# Editing a nanobody against a Pseudoxanthomonas OmpA family protein

The surface covered by this nanobody, on an OmpA family protein from Pseudoxanthomonas, consisted of one face of a helix, a neighboring loop rich in alanine and valine, and a short helical stretch just beyond that loop. It offered nonpolar side chains and exposed backbone, with polar residues at the edges.

Target sequence: MAAADVVDGRSARILFDSGSAVVPADTSARLSGVLGTLSADPGKRVRVSGFHDASGDAAANEALAKQRAEAIQQWLVVNGVAADRITLDKPAQTTGSGDADEARRVDVLVE

Starting nanobody: EVQLVESGGGLVQPGGSLRLSCAASGFTFSYFAMSWVRQAPGKGLEWVATINLNGGLTYYVDSVKGRFTISRDNAKKSLYLQMNSLRAEDTAVYYCARTSFVMINGKFGPLFDHRGQGTLVTVSS

Co-folded model of the target and the binder:
Amino acid sequence: MAAADVVDGRSARILFDSGSAVVPADTSARLSGVLGTLSADPGKRVRVSGFHDASGDAAANEALAKQRAEAIQQWLVVNGVAADRITLDKPAQTTGSGDADEARRVDVLVE
Amino acid sequence: EVQLVESGGGLVQPGGSLRLSCAASGFTFSYFAMSWVRQAPGKGLEWVATINLNGGLTYYVDSVKGRFTISRDNAKKSLYLQMNSLRAEDTAVYYCARTSFVMINGKFGPLFDHRGQGTLVTVSS
Repeated sequence: MAAADVVDGRSARILFDSGSAVVPADTSARLSGVLGTLSADPGKRVRVSGFHDASGDAAANEALAKQRAEAIQQWLVVNGVAADRITLDKPAQTTGSGDADEARRVDVLVE
Repeated sequence: EVQLVESGGGLVQPGGSLRLSCAASGFTFSYFAMSWVRQAPGKGLEWVATINLNGGLTYYVDSVKGRFTISRDNAKKSLYLQMNSLRAEDTAVYYCARTSFVMINGKFGPLFDHRGQGTLVTVSS
């Protein structure tokens, strides 16, 4: 766990509804620290990783995880983050940790 | 409860101007992108313009670029549309819309999860 992220400047988790890649209503609140850090430090980049819960078809779930990451990538772009500062990262395992609510997420990390 | 109330519509001659306002309540206004959408008689909804959370980035449908300006005042929880050089084809009911975003089939686009009751703009000689 990135302990420096306690001040909300380095990381965030965006929790998605079942089967959905709709950007959640609380996204701006959850990403406000990340946006601030990226605005303050033009040399910083952001890594975006998408996940799904353990249920359902594996190929469909991997596509959903990718769609979630892409939705957050594009959300960052429309809120002023240059596209070349954003890396979509495919985790080795796209099934998220925790219960189903926590597994359905996008992790955002400033590097 | 999310509420959006539009005002400022009316009858105007071609080439004229109007300024639309939208008062928002029931949510944290500064956390959402906002849009204007319109519906001409007998047609579906058409997206007109979108503004991001802090007002720094704006987007317009091609037919209104250079004529319309979307703006917001987060302290007043208000959204505006300044419409200049109005044309007959701008006649529509204009709606203020709270904007979410979604990725569907590789396309990123807006969803309008709440809108007001609209304000009528009529452009006629």

Every structure here was predicted, and every outcome reflects a computed assessment of the interface, not a measurement. Numbering runs sequentially along each chain and follows no antibody scheme.

In the starting model, all three of the nanobody's binding loops reached the target. CDR1 lay against target Ala25, Ser28 and Ala29, and CDR2 met the end of the main helix. CDR3 spanned helix and loop, with its Phe101 forming a backbone-to-backbone hydrogen bond to target Val23. Each variant was made from the best design so far, called the parent sequence.

## 1. Met103→Tyr

Met103 in CDR3 lay against Gln67, Glu70 and Ala71 on the target helix. With Met103→Tyr, predicted binding came out weaker than for the parent sequence. The variant could not be placed reliably, perhaps because a rigid ring cannot follow the helix surface as flexible methionine can.

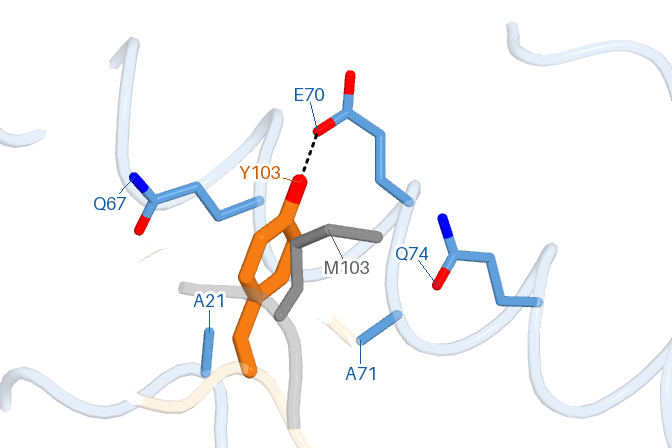
Met103→Tyr, with the old side chain in gray, the new one in orange, and target Ala21, Gln67, Glu70, Ala71 and Gln74 in blue. In every panel, a dashed line is a polar contact in that particular model; the description keeps to bonds found in a majority of the models.

## 2. Leu111→Asp

Leu111, also in CDR3, touched target Val22. The computed effect of Leu111→Asp on binding, judged against the parent sequence, was a reduction. No dependable arrangement emerged, and a charged carboxylate is probably a poor fit for this nonpolar spot.

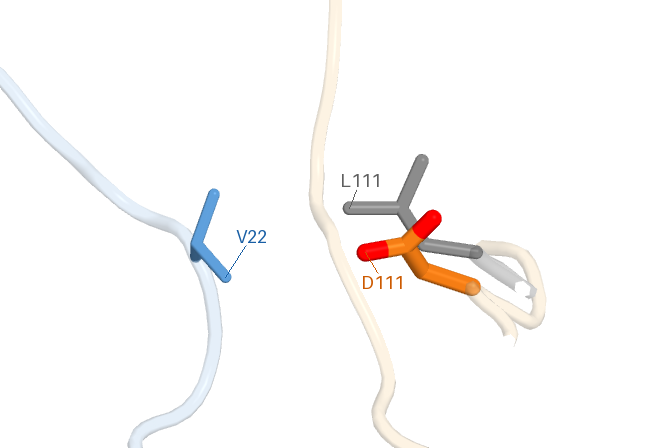
Leu111→Asp beside target Val22.

## 3. Leu111→Gly

This edit removed the same side chain from beside target Val22 altogether. The short version for Leu111→Gly: binding was predicted to worsen. The docking was uncertain, but since glycine carries no charge, lost bulk or a looser loop may be costly in itself.

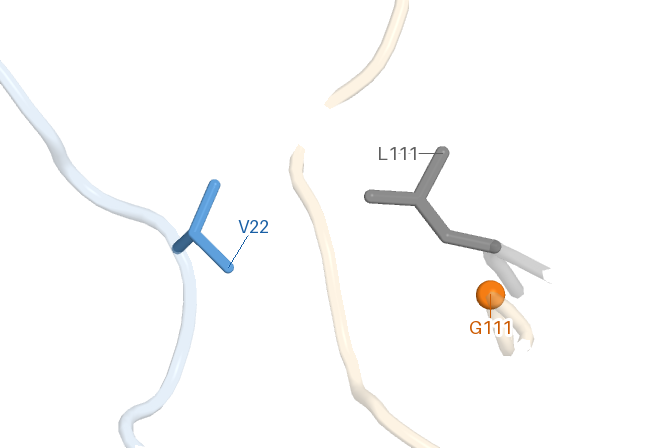
Leu111→Gly beside target Val22.

## 4. Asn52→Phe

Asn52 in CDR2 only grazed target Val78 and Asn79. When binding was modelled for Asn52→Phe, the result was a loss relative to the parent sequence. The complex was poorly defined, possibly because a phenyl ring needs more room than this site offers.

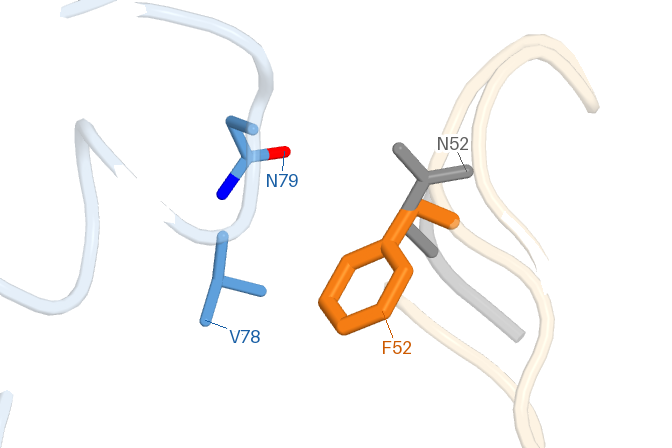
Asn52→Phe near target Val78 and Asn79.

## 5. Leu111→Tyr

Here an aromatic ring replaced the leucine touching target Val22. With Leu111→Tyr, expected binding came out about equal to that of the parent sequence, which was retained.

Tyr111 made no lasting target contact. Elsewhere, binder Tyr31 gained packing against target Ser28, binder Phe101 met target Trp75, and binder Ser100 hydrogen-bonded to the backbone of target Val23. These may have offset the loss, or bulk at position 111 may mainly support CDR3, which would also fit the aspartate and glycine results.

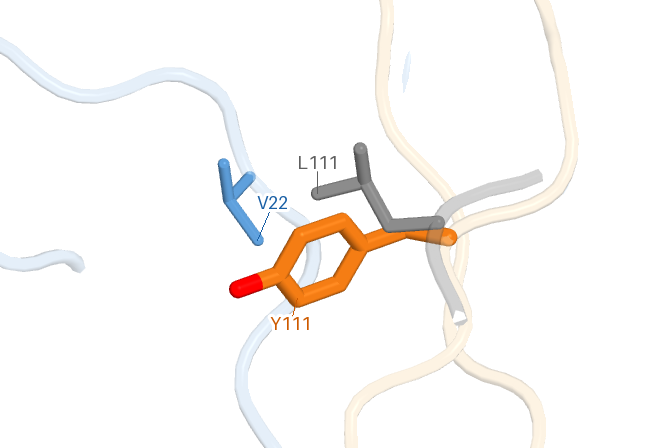
Leu111→Tyr with target Val22.

## 6. Asp113→Pro

Asp113, near the end of CDR3, had no consistent contact with the target. The predicted effect of Asp113→Pro on binding was a large improvement over the parent sequence, and the edit was carried forward.

Proline also stayed off the target, and the only added contact was binder Tyr31 against target Ser28, which hardly explains so large a change. Proline restricts the backbone, so it may have held CDR3 in a suitable shape. Removing the charge could also have helped.

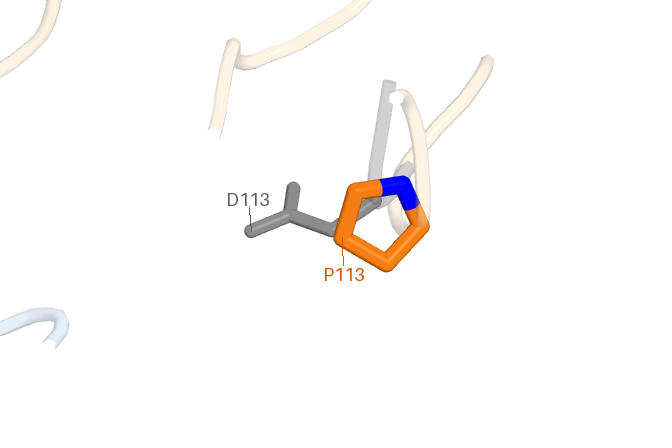
Asp113→Pro, with no target residue close enough to draw.

## 7. Phe32→Ile

Phe32 in CDR1 rested on target Ala25. In short, Phe32→Ile was predicted to bind far worse than the new parent sequence. Its position on the target was unresolved. A shorter, branched side chain may fail to cover the small alanine as a flat ring does.

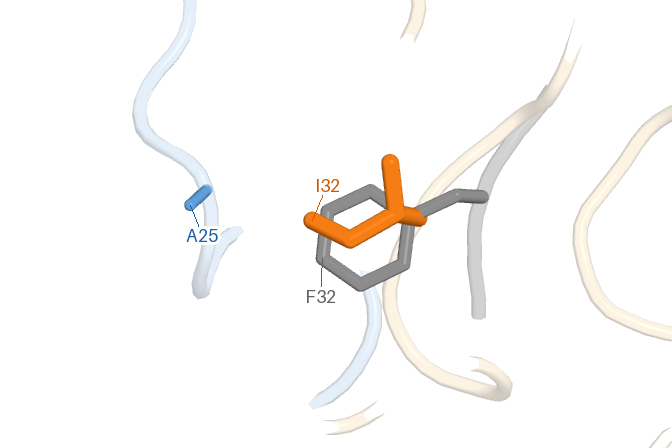
Phe32→Ile next to target Ala25.

## 8. Met103→Val

In this parent sequence, Met103 stretched along target Gln67, Glu70, Ala71 and Gln74. Binding was computed for Met103→Val, and the result was a large loss, with no trustworthy placement. Valine is nonpolar too, which suggests that methionine's reach and shape mattered beyond its hydrophobicity.

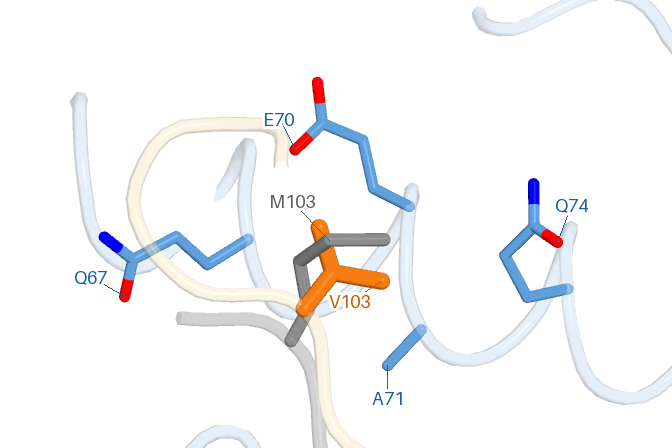
Met103→Val with target Gln67, Glu70, Ala71 and Gln74.

## 9. Leu57→Phe

Leu57 in CDR2 sat against target Val78. With Leu57→Phe, modelled binding came out weaker than for the parent sequence. The ring met target Gly80 instead, probably a poor trade because glycine offers much less nonpolar surface than valine.

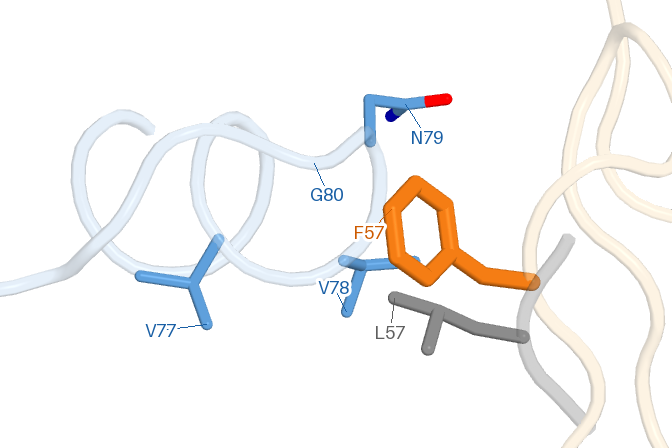
Leu57→Phe near target Val77, Val78, Asn79 and Gly80.

## 10. Tyr59→Trp

Tyr59 in CDR2 just brushed target Val78. Judged against the parent sequence, the effect of Tyr59→Trp on predicted binding was an improvement, and it was kept alongside Asp113→Pro. Trp59 settled against that valine, its larger ring system apparently closing a gap that tyrosine had left open.

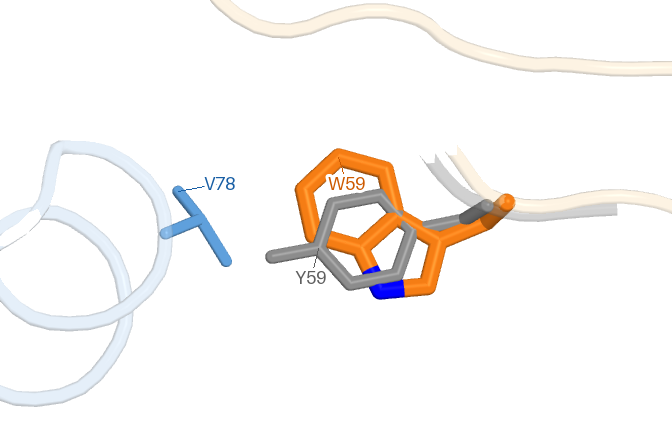
Tyr59→Trp beside target Val78.

## 11. Leu53→Ser

Leu53 in CDR2 leaned on target Trp75 and Asn79. The short version for Leu53→Ser: much worse expected binding than the updated parent sequence. The model found no convincing fit, and small, polar serine presumably could not replace leucine's nonpolar contact with the tryptophan.

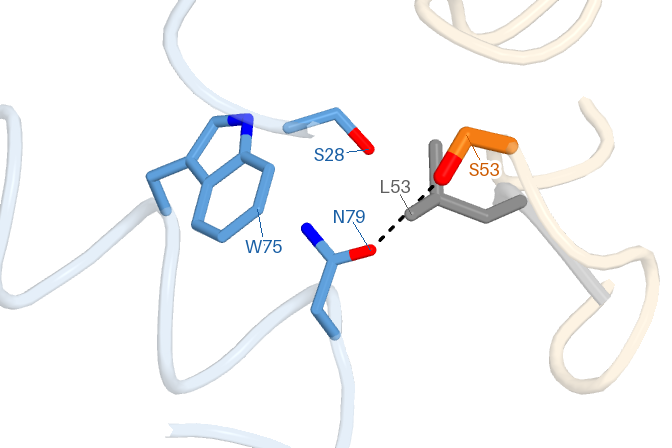
Leu53→Ser with target Ser28, Trp75 and Asn79.

## 12. Leu53→Asn

This edit put an amide in place of the leucine touching target Trp75 and Asn79. Modelling the binding of Leu53→Asn gave a large loss relative to the parent sequence, and the placement was again doubtful. Asparagine is close to leucine in size, so polarity was the likelier problem.

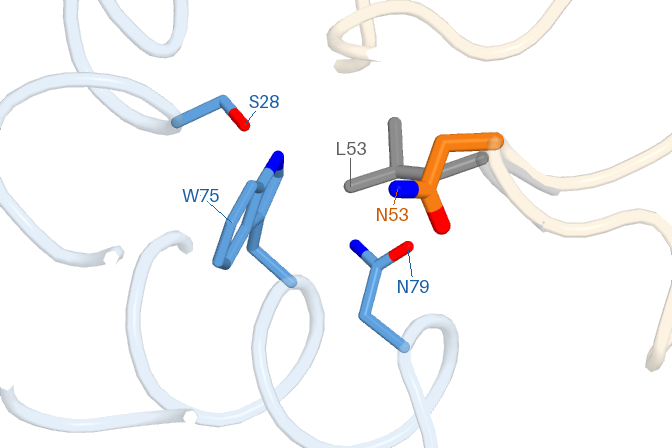
Leu53→Asn laid onto the parent's pose, with target Ser28, Trp75 and Asn79.

## 13. Phe108→Asp

Phe108 in CDR3 covered Ala71, Gln74 and Trp75 on the target helix. With Phe108→Asp, computed binding came out far weaker than for the parent sequence. No clear binding mode remained, probably because the edit removed a broad ring and put a charge on a largely nonpolar patch.

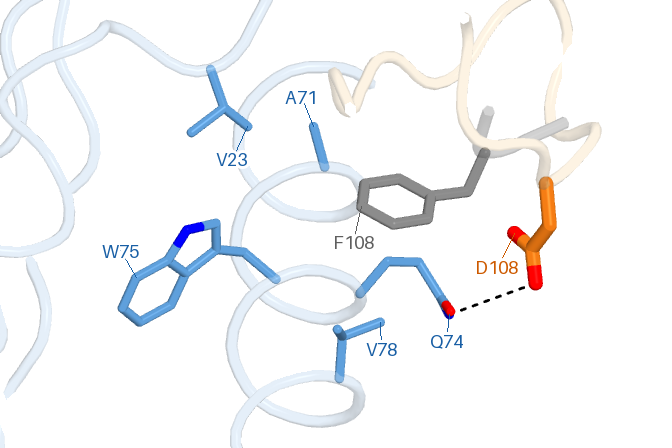
Phe108→Asp among target Val23, Ala71, Gln74, Trp75 and Val78.

## 14. Met103→His

Met103 still ran along target Gln67, Glu70, Ala71 and Gln74. The predicted effect of Met103→His on binding, against the parent sequence, was a large reduction. The nanobody's orientation was uncertain. Like tyrosine, histidine may be too rigid and polar to lie along this stretch.

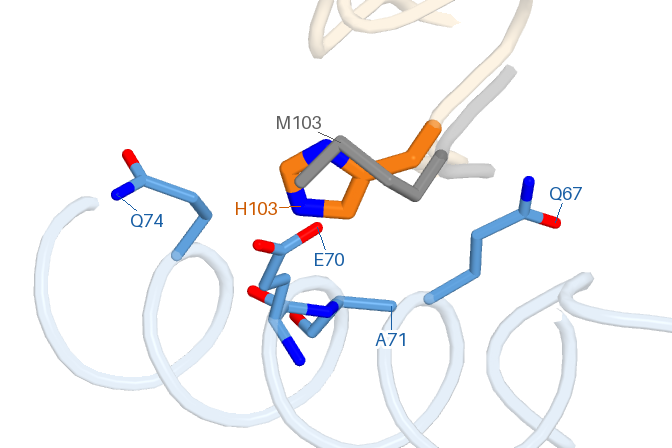
Met103→His laid onto the parent's pose, with target Gln67, Glu70, Ala71 and Gln74.

## 15. Leu53→Gly

Glycine here replaced the leucine resting on target Trp75 and Asn79. Put briefly, Leu53→Gly was expected to bind far worse than the parent sequence. Gly53 kept no stable hold on the target. Together with serine and asparagine, this pointed to a need for nonpolar bulk.

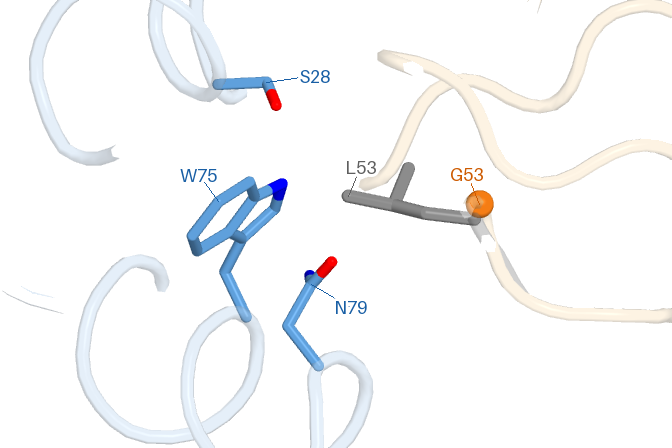
Leu53→Gly with target Ser28, Trp75 and Asn79.

## 16. Ser100→Arg

Ser100 in CDR3 had no persistent target contact in the parent sequence. When binding was modelled for Ser100→Arg, the result was a large loss.

Yet Arg100 touched target Val22 and hydrogen-bonded to the backbone of target Val23. Binder Leu111 also regained its contact with target Val22, which had lapsed in the parent sequence. These additions do not explain the loss, though crowding or a partly buried charge might have outweighed them.

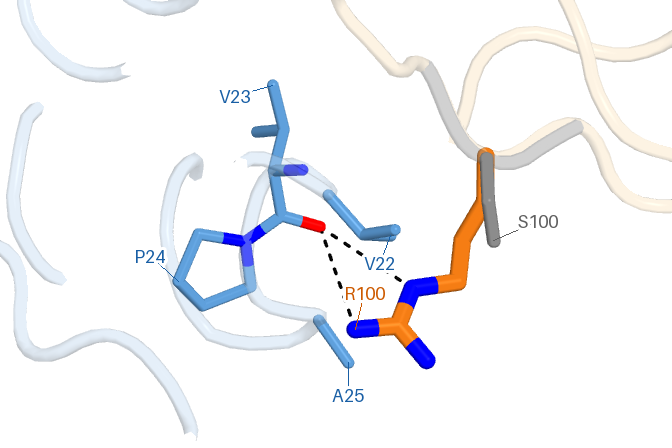
Ser100→Arg near target Val22, Val23, Pro24 and Ala25.

## 17. Ser100→Gly

The same serine, with no regular partner on the target, was changed to glycine. With Ser100→Gly, predicted binding came out stronger than for the parent sequence, and the edit was carried forward.

Gly100 made no lasting contact itself. Binder Asn52 now packed against target Val78 while binder Phe101 left it, and binder Leu111 returned to target Val22. That last contact also appeared with arginine, so it cannot be the whole reason. Glycine's small size and backbone freedom may have let the surrounding residues settle better.

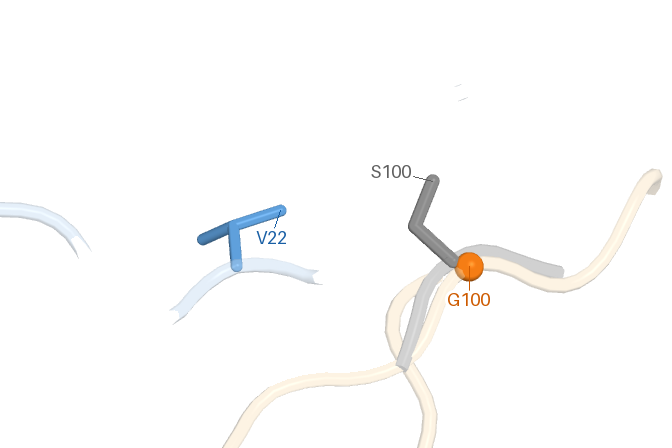
Ser100→Gly near target Val22.

## 18. Met103→Arg

Met103 now lay on target Gln67, Glu70 and Ala71, and its backbone hydrogen-bonded to that of target Ala21. The computed effect of Met103→Arg on binding was a large reduction from the parent sequence. No reliable complex emerged, although arginine is long and could in principle pair with the glutamate. The site seemed to prefer a slim, uncharged chain.

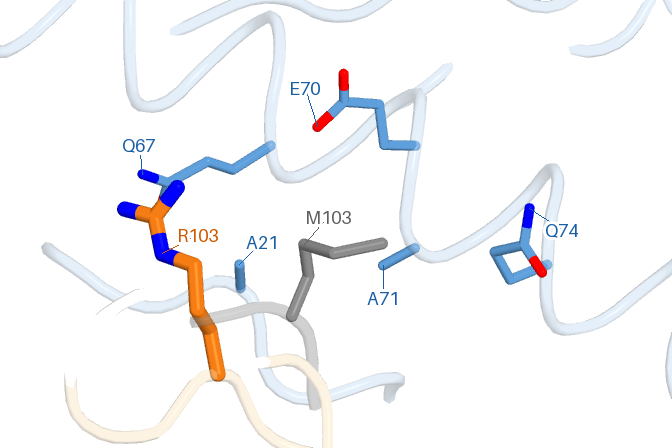
Met103→Arg laid onto the parent's pose, with target Ala21, Gln67, Glu70, Ala71 and Gln74.

## What this target wants from a binder

The best design carried Tyr59→Trp/Ser100→Gly/Asp113→Pro. It was predicted to bind far better than the starting nanobody, with a confidently modelled interface.

Final sequence: EVQLVESGGGLVQPGGSLRLSCAASGFTFSYFAMSWVRQAPGKGLEWVATINLNGGLTWYVDSVKGRFTISRDNAKKSLYLQMNSLRAEDTAVYYCARTGFVMINGKFGPLFPHRGQGTLVTVSS

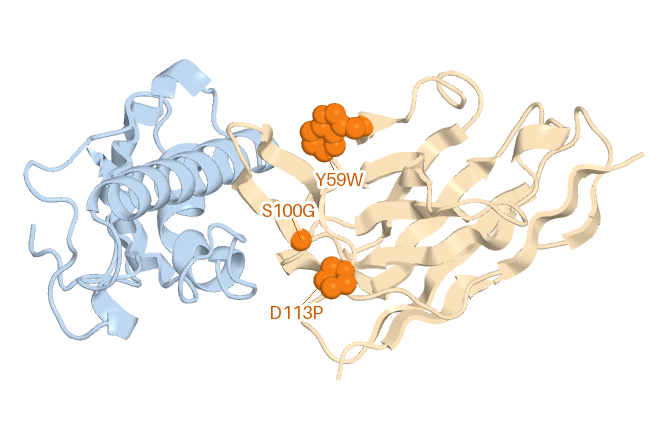
The final complex, with the target in pale blue, the binder in pale orange, and the side chains changed by Tyr59→Trp/Ser100→Gly/Asp113→Pro as orange spheres.

Along the main helix, the predictions favored nonpolar side chains of particular shapes: slender Met103 on target Gln67, Glu70 and Ala71, and aromatic Phe108 on target Ala71, Gln74, Trp75 and Val78. Binder Leu53 supplied bulk against target Trp75 and Asn79. Near target Val78, tryptophan was preferred at binder position 59, while Asn52 and Leu57 each fared better than phenylalanine.

On the target loop, binder Phe101 and Met103 made backbone hydrogen bonds to Val23 and Ala21, respectively. Binder Val102 and Leu111 covered target Val22, the ring of Phe32 covered target Ala25, and Tyr31 met target Ser28 and Ala29 just beyond. Behind these contacts, the predictions favored glycine at binder position 100 and proline at 113, probably for their influence on CDR3's shape.

The predictions argued against rings, branching or charge at binder position 103, small or polar residues at 53, aspartate at 108 or 111, glycine at 111, isoleucine at 32 and arginine at 100. Extra contacts alone did not ensure a better predicted binder.